# A Minibinder at the Surface of an Archaeal GNAT Acetyltransferase

The starting design is a 90-residue helical minibinder that lays its second helix across an archaeal GNAT family acetyltransferase.

Target: MSQDLTYELLGWPPGGPKLPLDHKRFSYAGKFVMTNTGKAVARDGETIVAAIAFNEDRTDEHTLWLRYVTVARDRRGEGIGPELVSLVRDHAVERGYERIRIAVNNPFAYEALYRAGFTYTGETTGIAELVLEYQPSTPGENGTTTERERDTYQDGLDEFRDRDLSGDETAFLESRVGSEPPDR

Starting design: SLSQEELQAEILKRTQQILQILQSEDKDLEKIQNLIFDIDELLFLFRNQKIAKKVMSMINFISNNPHAVDDPEALKEAIGKTKEAIEALQ

Computed backbone of the complex, before any changes:
């Protein structure tokens, strides 16, 4: 429940503040010392409980990359990460970006980003991350999942099925065989 | 556009620069993270996953252990992982 959290944009590329995050509470804490990324945070009172860093694609000014998203270890599973992603996504849409991209390395992040309206592009990075994309101009007024959309979603899940997976990841992927993408 | 051999050379160059900073008196974490950001973008196009895994091991350690610039044991491990990445890139 994020009802008592405040979500705050702290800067937009090409600049934003350093965030000195406690590495014992936050994965990727070192990534947040950069000042050439925009930043946004979720706060519980005055305490930062999640952060996101983002900047533009180097060659396509119309594409924004969500580079790093981190949630305090004791606050994970509360939906804070997806909410923070959604804040930045909405600000990017207002600013006229045509594409918002993120690379994910696990099926739980993949599923969460689908719930936030991102879809698998079919691209992978050289370290086998899956590239997901949000396009604000994509028509979705029917609300009905097409066979192509389901196939694309399943193609991304299939990339994870070929990896060394935890028991939880395996169980999750088995539960999604043949399924349609989750509701946005 | 860069060939795979050219991408590897650019990753190596930046990894060597990270080692130099880690071994210097002025271990500026932001400079290190800017080099890592460049490497991350090169890895987007680089397809040798065996080498990329070694480079990512270094990147992940440094990104999760920002205190390495001030802590001798974490620094030793950061230097070690960086040297292993350099060895794989050569």
């Amino acid at each position: 429940m994020s009802q008592d959290l405040t979500y705050e944009l702290l800067g937009w590329p090409p600049g934003g503040p350093k965030l000195p995050l406690d590495h014992k509470r936050f994965s990727y804490a070192g990534k947040f010392v950069m000042t050439n990324t925009g930043k946004a945070v979720a706060r519980d009172g005055e305490t930062i409980v999640a952060a996101i860093a983002f900047n533009e694609d180097r060659t396509d000014e119309h594409t924004l990359w969500l580079r790093y998203v981190t949630v305090a270890r004791d606050r994970r599973g509360e939906g804070i990460g997806p909410e923070l992603v959604s804040l930045v996504r909405d600000h990017a849409v207002e600013r006229g970006y045509e594409r918002i991209r993120i690379a994910v390395n696990n099926p739980f992040a993949y599923e969460a980003l689908y719930r936030a309206g991102f879809t698998y592009t079919g691209e992978t990075t050289g370290i086998a991350e899956l590239v997901l994309e949000y396009q604000p101009s994509t028509p979705g007024e029917n609300g009905t999942t097409t066979e192509r959309e389901r196939d694309t979603y399943q193609d991304g899940l299939d990339e994870f099925r070929d990896r060394d997976l935890s028991g939880d990841e395996t169980a999750f992927l088995e539960s999604r065989v043949g399924s349609e993408p989750p509701d946005r | 556009s860069l060939s795979q051999e050219e991408l590897q050379a650019e990753i190596l160059k930046r990894t060597q620069q990270i080692l130099q900073i880690l071994q210097s008196e002025d271990k500026d974490l932001e400079k290190i993270q800017n080099l890592i950001f460049d490497i991350d973008e090169l890895l987007f196009l680089f397809r040798n996953q065996k080498i990329a895994k070694k480079v990512m091991s270094m990147i992940n350690f440094i990104s999760n252990n920002p205190h390495a610039v001030d802590d001798p044991e974490a620094l030793k491990e950061a230097i070690g992982k960086t040297k292993e990445a350099i060895e794989a890139l050569q």

Binder helix 2 runs from target Val33 and Met34, past target Lys31, Arg58 and Arg67, to the target loop around Gly126. The end of helix 3 meets target residues 28 to 31, and helix 4 touches target His23. All structures and binding effects here are computed and would need testing in the laboratory.

Each variant is built from and compared with the best design so far, the incumbent. Residues belong to the binder unless assigned to the target.

## The middle of helix 2 and the end of helix 3

Histidine in place of Phe37 underperforms in silico. Phenylalanine rests against target Met34, Asn55 and Arg67. Histidine keeps Met34 and hydrogen bonds to Asn55, but loses Arg67. The new polar bond apparently does not repay the lost hydrophobic contact.

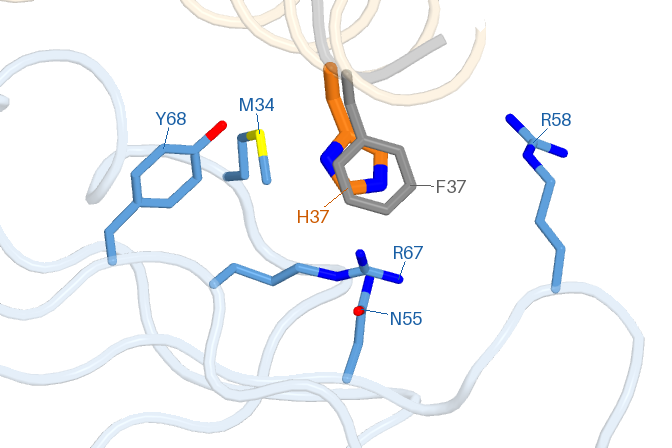
Histidine in place of Phe37 near target Met34, Asn55 and Arg67, with the old side chain gray, the new one orange and target residues blue. Here and below, any dashes link polar atoms that lie close in one sampled model; a bond that most other predictions lack is treated as absent in the text.

With tryptophan in place of Ser63, predicted affinity decreases sharply. Serine forms backbone hydrogen bonds with target Ala29 and Gly30 and also bonds to target Lys31. The variant has no reliable modelled placement, plausibly because so close an approach leaves no room for an indole ring.

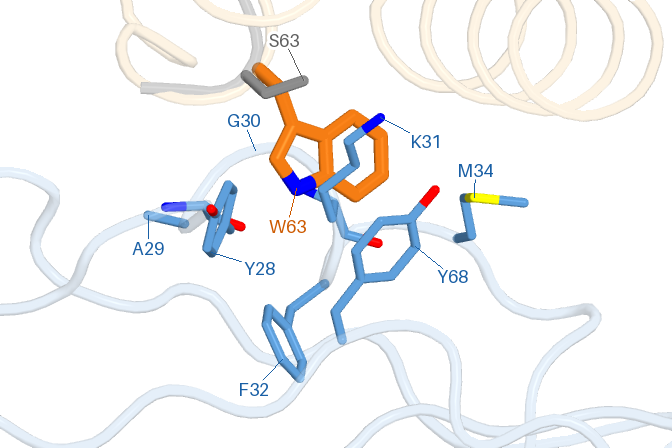
Tryptophan in place of Ser63, overlaid on the earlier pose beside target Ala29, Gly30 and Lys31.

Aspartate in place of Phe37 underperforms in silico by a wide margin. It keeps target Met34 and forms a salt bridge with target Lys31, but gives up target Asn55 and Arg67, while Arg47 loses its bond to target Thr125. Even beside basic residues, this position seems to need a nonpolar side chain.

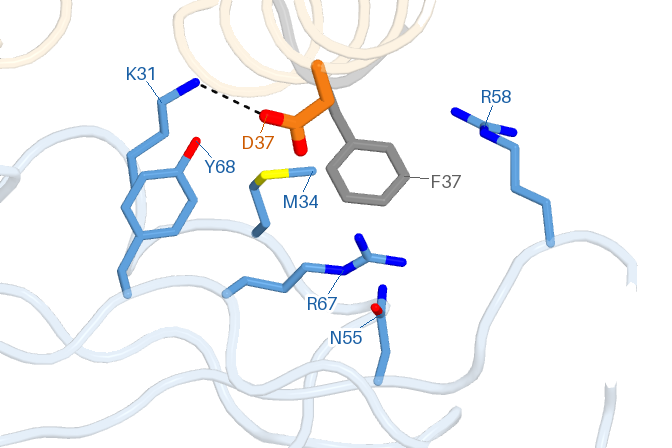
Aspartate in place of Phe37 among target Lys31, Met34, Asn55 and Arg67.

Aspartate in place of Ser63 leaves predicted affinity about level, so serine stays. The backbone bonds survive, the hydrogen bond to target Lys31 becomes a salt bridge, and target Tyr28 comes into contact. A compact residue evidently fits, though Phe37 and Glu41 each lose some packing.

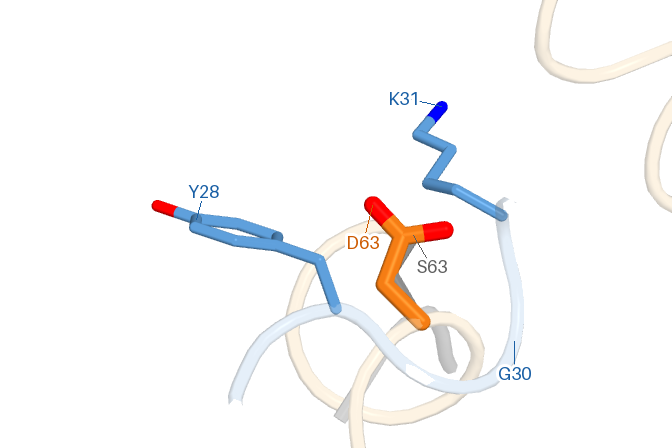
Aspartate in place of Ser63 beside target Tyr28, Gly30 and Lys31.

With isoleucine in place of Glu41, predicted affinity increases, and the variant becomes the incumbent. Salt bridges to target Arg58 and Arg67 vanish, but packing against Arg58 remains, and Ser63 and Asn64 settle against target Tyr28. Arginine has a hydrocarbon stem, and covering it may be worth more here than pairing charges that must shed water to meet.

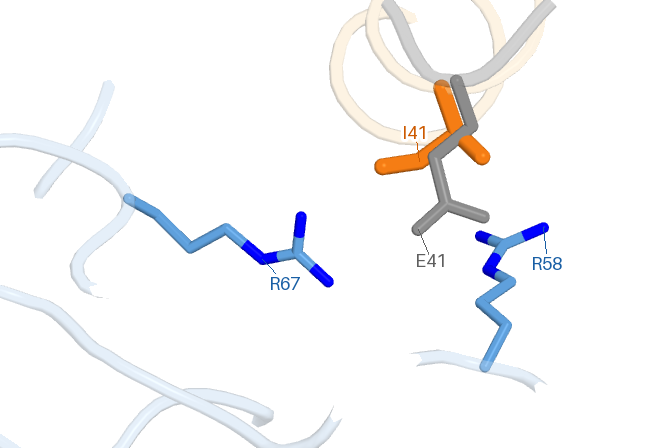
Isoleucine in place of Glu41 beside target Arg58 and Arg67.

Glutamate in place of Asp40, together with aspartate in place of Leu45, outperforms the incumbent in silico, and both are carried forward. Glu40 retains the salt bridge to target Lys31 and the hydrogen bond to target Tyr68, while neither residue at 45 makes lasting target contact. Elsewhere, Phe37 takes over from Ile41 against target Arg58. Glutamate's longer reach may help, but the two contributions cannot be separated.

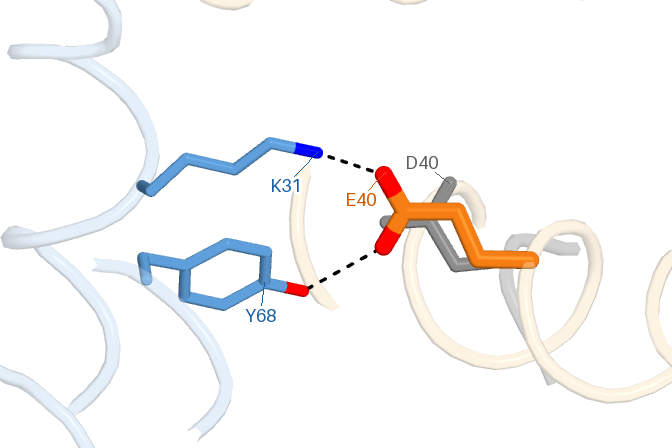
Glutamate in place of Asp40 with target Lys31 and Tyr68.

## The edges of the interface

Predicted affinity decreases with lysine in place of Arg47 and aspartate in place of Ser63. Lysine loses arginine's hydrogen bonds to the backbone of target Thr124 and Thr125, while Asp63 again pairs with target Lys31. Phe37 also leaves target Met34, and His67 loses its bond to target His23. Asp63 alone was neutral, which casts suspicion on lysine or the combination, but that result came from an earlier incumbent.

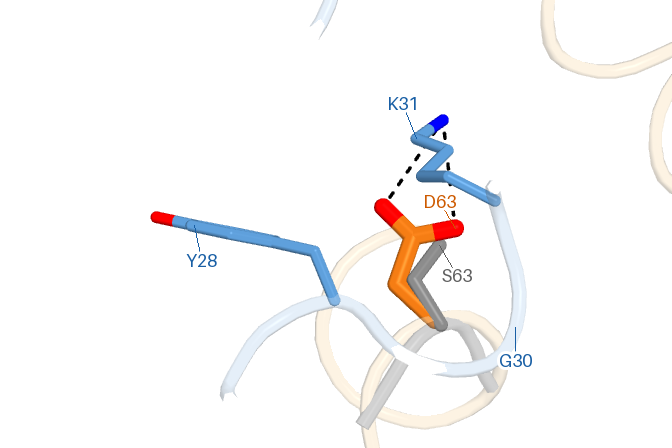
Aspartate in place of Ser63, one of this variant's substitutions, near target Tyr28, Gly30 and Lys31.

Glutamine in place of His67 performs much like the incumbent in silico and is not adopted. Both residues touch target His23 and hydrogen bond to it, so an amide appears able to stand in for the imidazole ring.

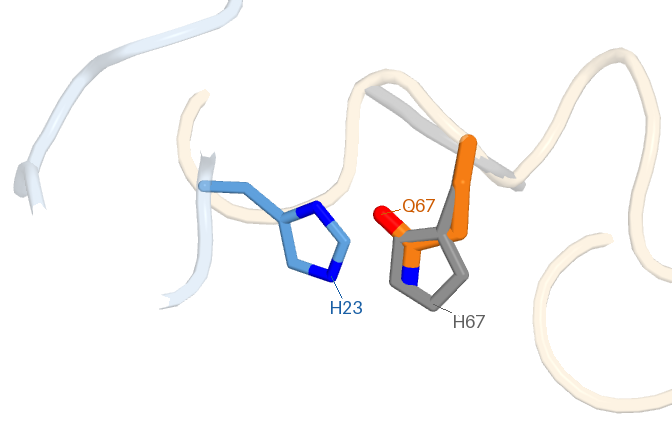
Glutamine in place of His67 beside target His23.

Serine in place of Asp38, combined with aspartate in place of Asn65, underperforms severely in silico. Asp38 had formed a salt bridge with target Arg58, whereas Asn65 only grazed target His23. No dependable arrangement of the complex emerges. Removing the salt bridge is a likely cause, although a new charge in the loop before helix 4 could also be responsible.

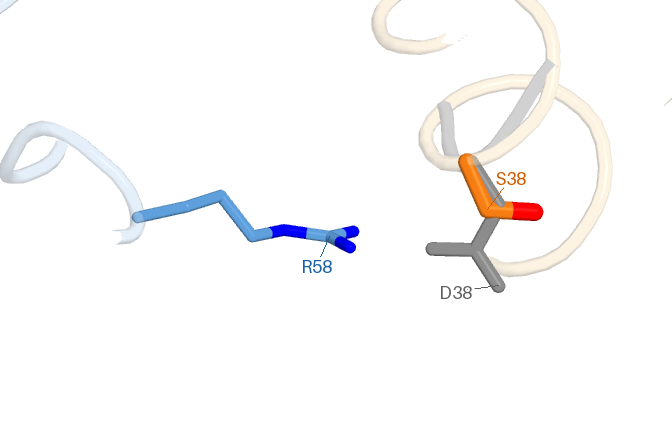
Serine in place of Asp38, overlaid on the earlier pose near target Arg58.

## Helix 2 along target residues 30 to 36

For lysine in place of Glu30, predicted affinity decreases steeply. Glutamate lies against target Val33 and Met34 and hydrogen bonds to both the side chain and backbone of target Thr35. Lysine holds only Thr35 and loses the backbone bond. Its amine cannot accept hydrogen bonds as a carboxylate does, and it may be repelled by target Lys18, which paired with Glu30 in the starting design.

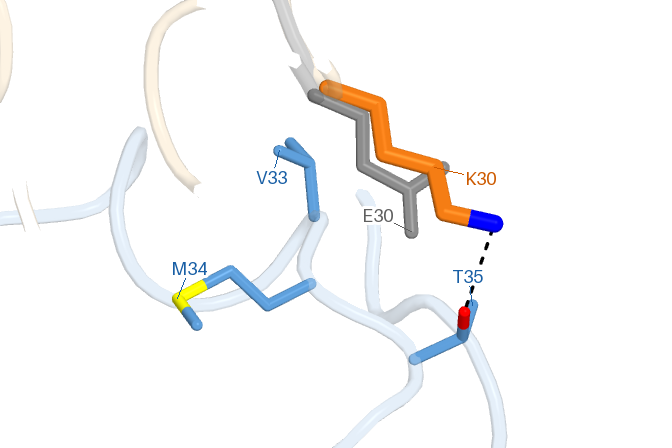
Lysine in place of Glu30 beside target Val33, Met34 and Thr35.

Leucine in place of Phe37 outperforms the incumbent in silico and replaces it. Leucine keeps target Met34 and Arg67 while releasing target Arg58, which Ile41 now contacts again. Glu40 gains packing against target Tyr68, and Glu30 against target Thr35. Unlike histidine and aspartate, leucine preserves the site's nonpolar character, and its smaller size may let its neighbors seat better.

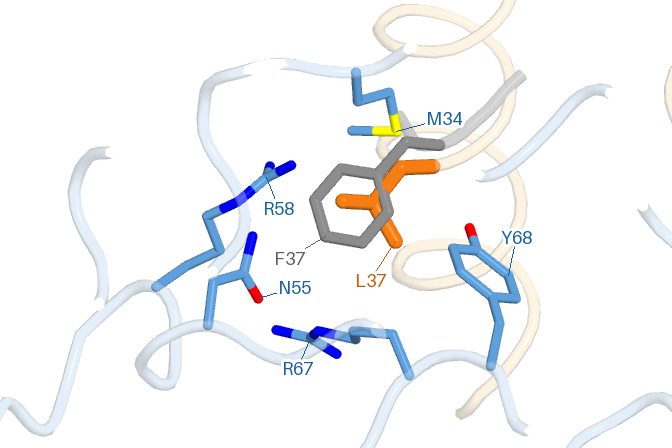
Leucine in place of Phe37 among target Met34, Arg58 and Arg67.

Methionine in place of Gln33, with glutamate in place of Asn34, brings no clear change in predicted affinity, and neither is kept. Methionine retains glutamine's contacts with target Gly30, Val33 and Met34 but loses target Lys31. Glu34 trades a hydrogen bond to target Asn36 for packing against it and Met34. The substitutions may each be neutral, or they may cancel.

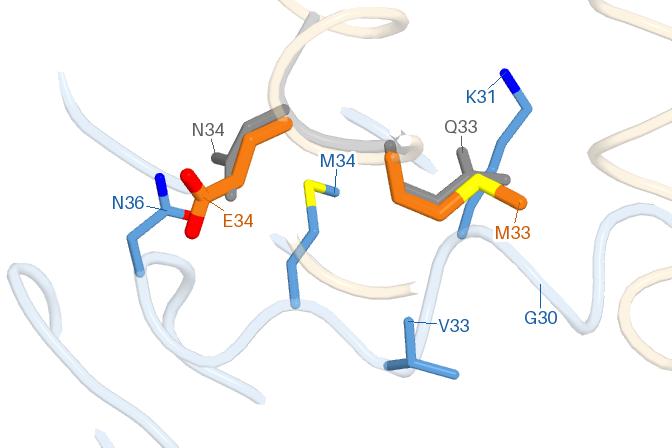
Methionine in place of Gln33 and glutamate in place of Asn34, near target Gly30, Val33, Met34 and Asn36.

## The target's Gly126 loop and Lys31 region

Phenylalanine in place of Leu43 roughly matches the incumbent in silico, so leucine remains. Either residue lies against target Ile127 and bonds through its backbone to target Gly126. Arg47 gains contact with Gly126 as Phe44 loses its bond there. The larger ring seems to be accommodated without net benefit.

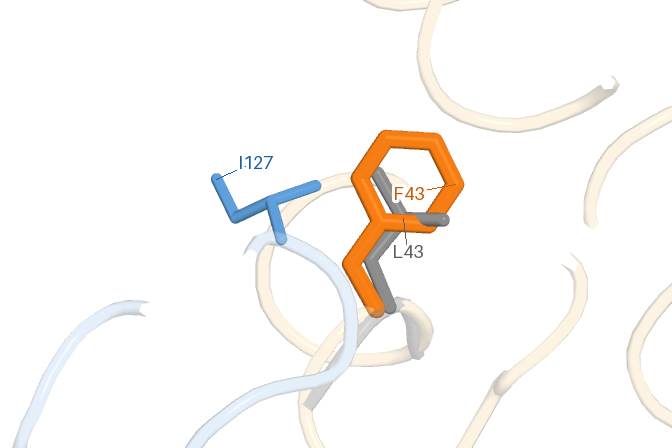
Phenylalanine in place of Leu43 beside target Ile127.

Predicted affinity holds about steady with glutamate in place of Arg47, which is not retained. The hydrogen bond to the backbone of target Thr125 disappears, and glutamate finds no stable partner. That bond therefore looks dispensable, so lost Arg47 contacts are a doubtful explanation for the earlier result with Lys47 and Asp63.

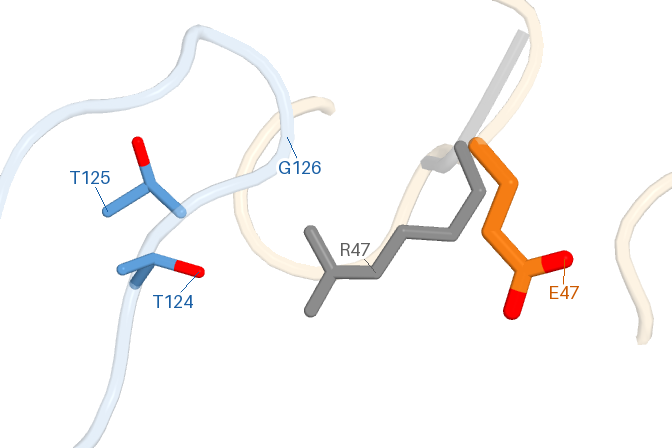
Glutamate in place of Arg47 near target Thr124, Thr125 and Gly126.

The variant with valine in place of Ile36 and leucine in place of Phe44 underperforms in silico. Both residues at 36 merely brush target Lys31. Leu44 still meets target Trp65 and Thr125 but lacks the backbone bond to target Gly126. The aromatic ring may fill this site better, though valine could instead loosen the binder's own packing.

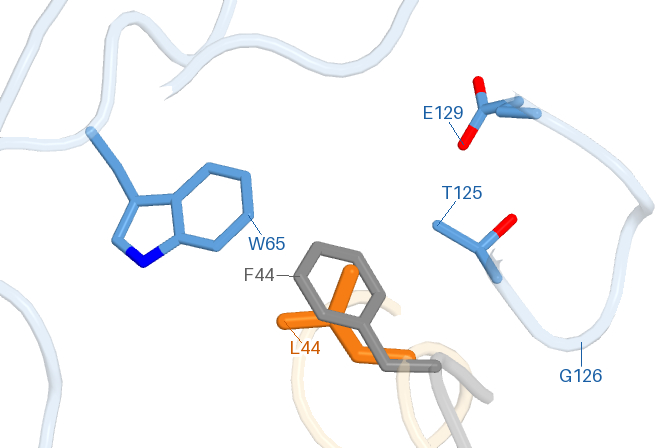
Leucine in place of Phe44 beside target Trp65, Thr125 and Gly126.

Lysine in place of Ser63 causes a large decrease in predicted affinity. Where serine bonded to target Ala29, Gly30 and Lys31, the variant yields no trustworthy docked structure. Alongside the tryptophan and aspartate results, this suggests a cramped site, with repulsion from Lys31 as a possible added cost.

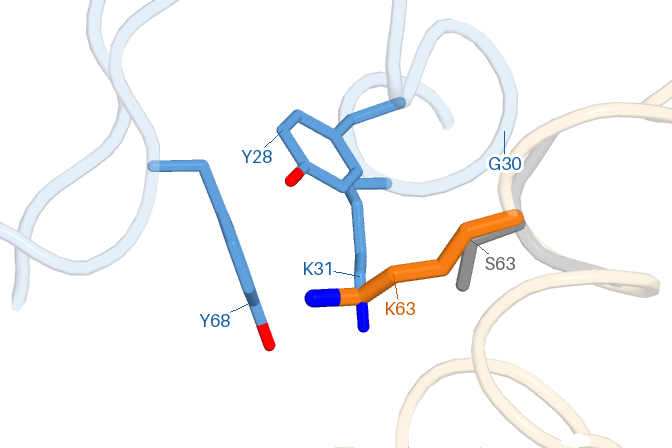
Lysine in place of Ser63, overlaid on the earlier pose beside target Tyr28, Gly30 and Lys31.

## The complex as a whole

The best design carries Leu37, Glu40, Ile41 and Asp45. It far outperforms the starting design in silico, and its interface is predicted with confidence.

Final design: SLSQEELQAEILKRTQQILQILQSEDKDLEKIQNLILDIEILLFDFRNQKIAKKVMSMINFISNNPHAVDDPEALKEAIGKTKEAIEALQ

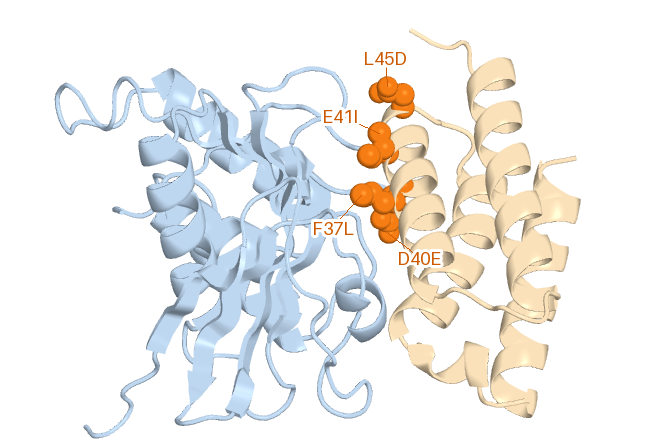
The final complex, with the target pale blue, the binder pale orange and side chains that differ from the start as orange spheres.

The predictions favor a nonpolar center on helix 2, with leucine at 37 and isoleucine at 41 against target Met34, Arg58 and Arg67. Acidic residues border it: Glu30 at target Thr35, Asp38 at target Arg58, and Glu40 at target Lys31 and Tyr68. Phenylalanine at 44 appears to suit target Trp65, although the evidence for 38, 40 and 44 comes from paired substitutions. Position 63 needs a small side chain compatible with close backbone bonding to target Ala29 and Gly30, while 43, 47 and 67 allow some variation.

The computed results argue against polar or charged residues at 37, lysine at 30, and bulky or positively charged residues at 63.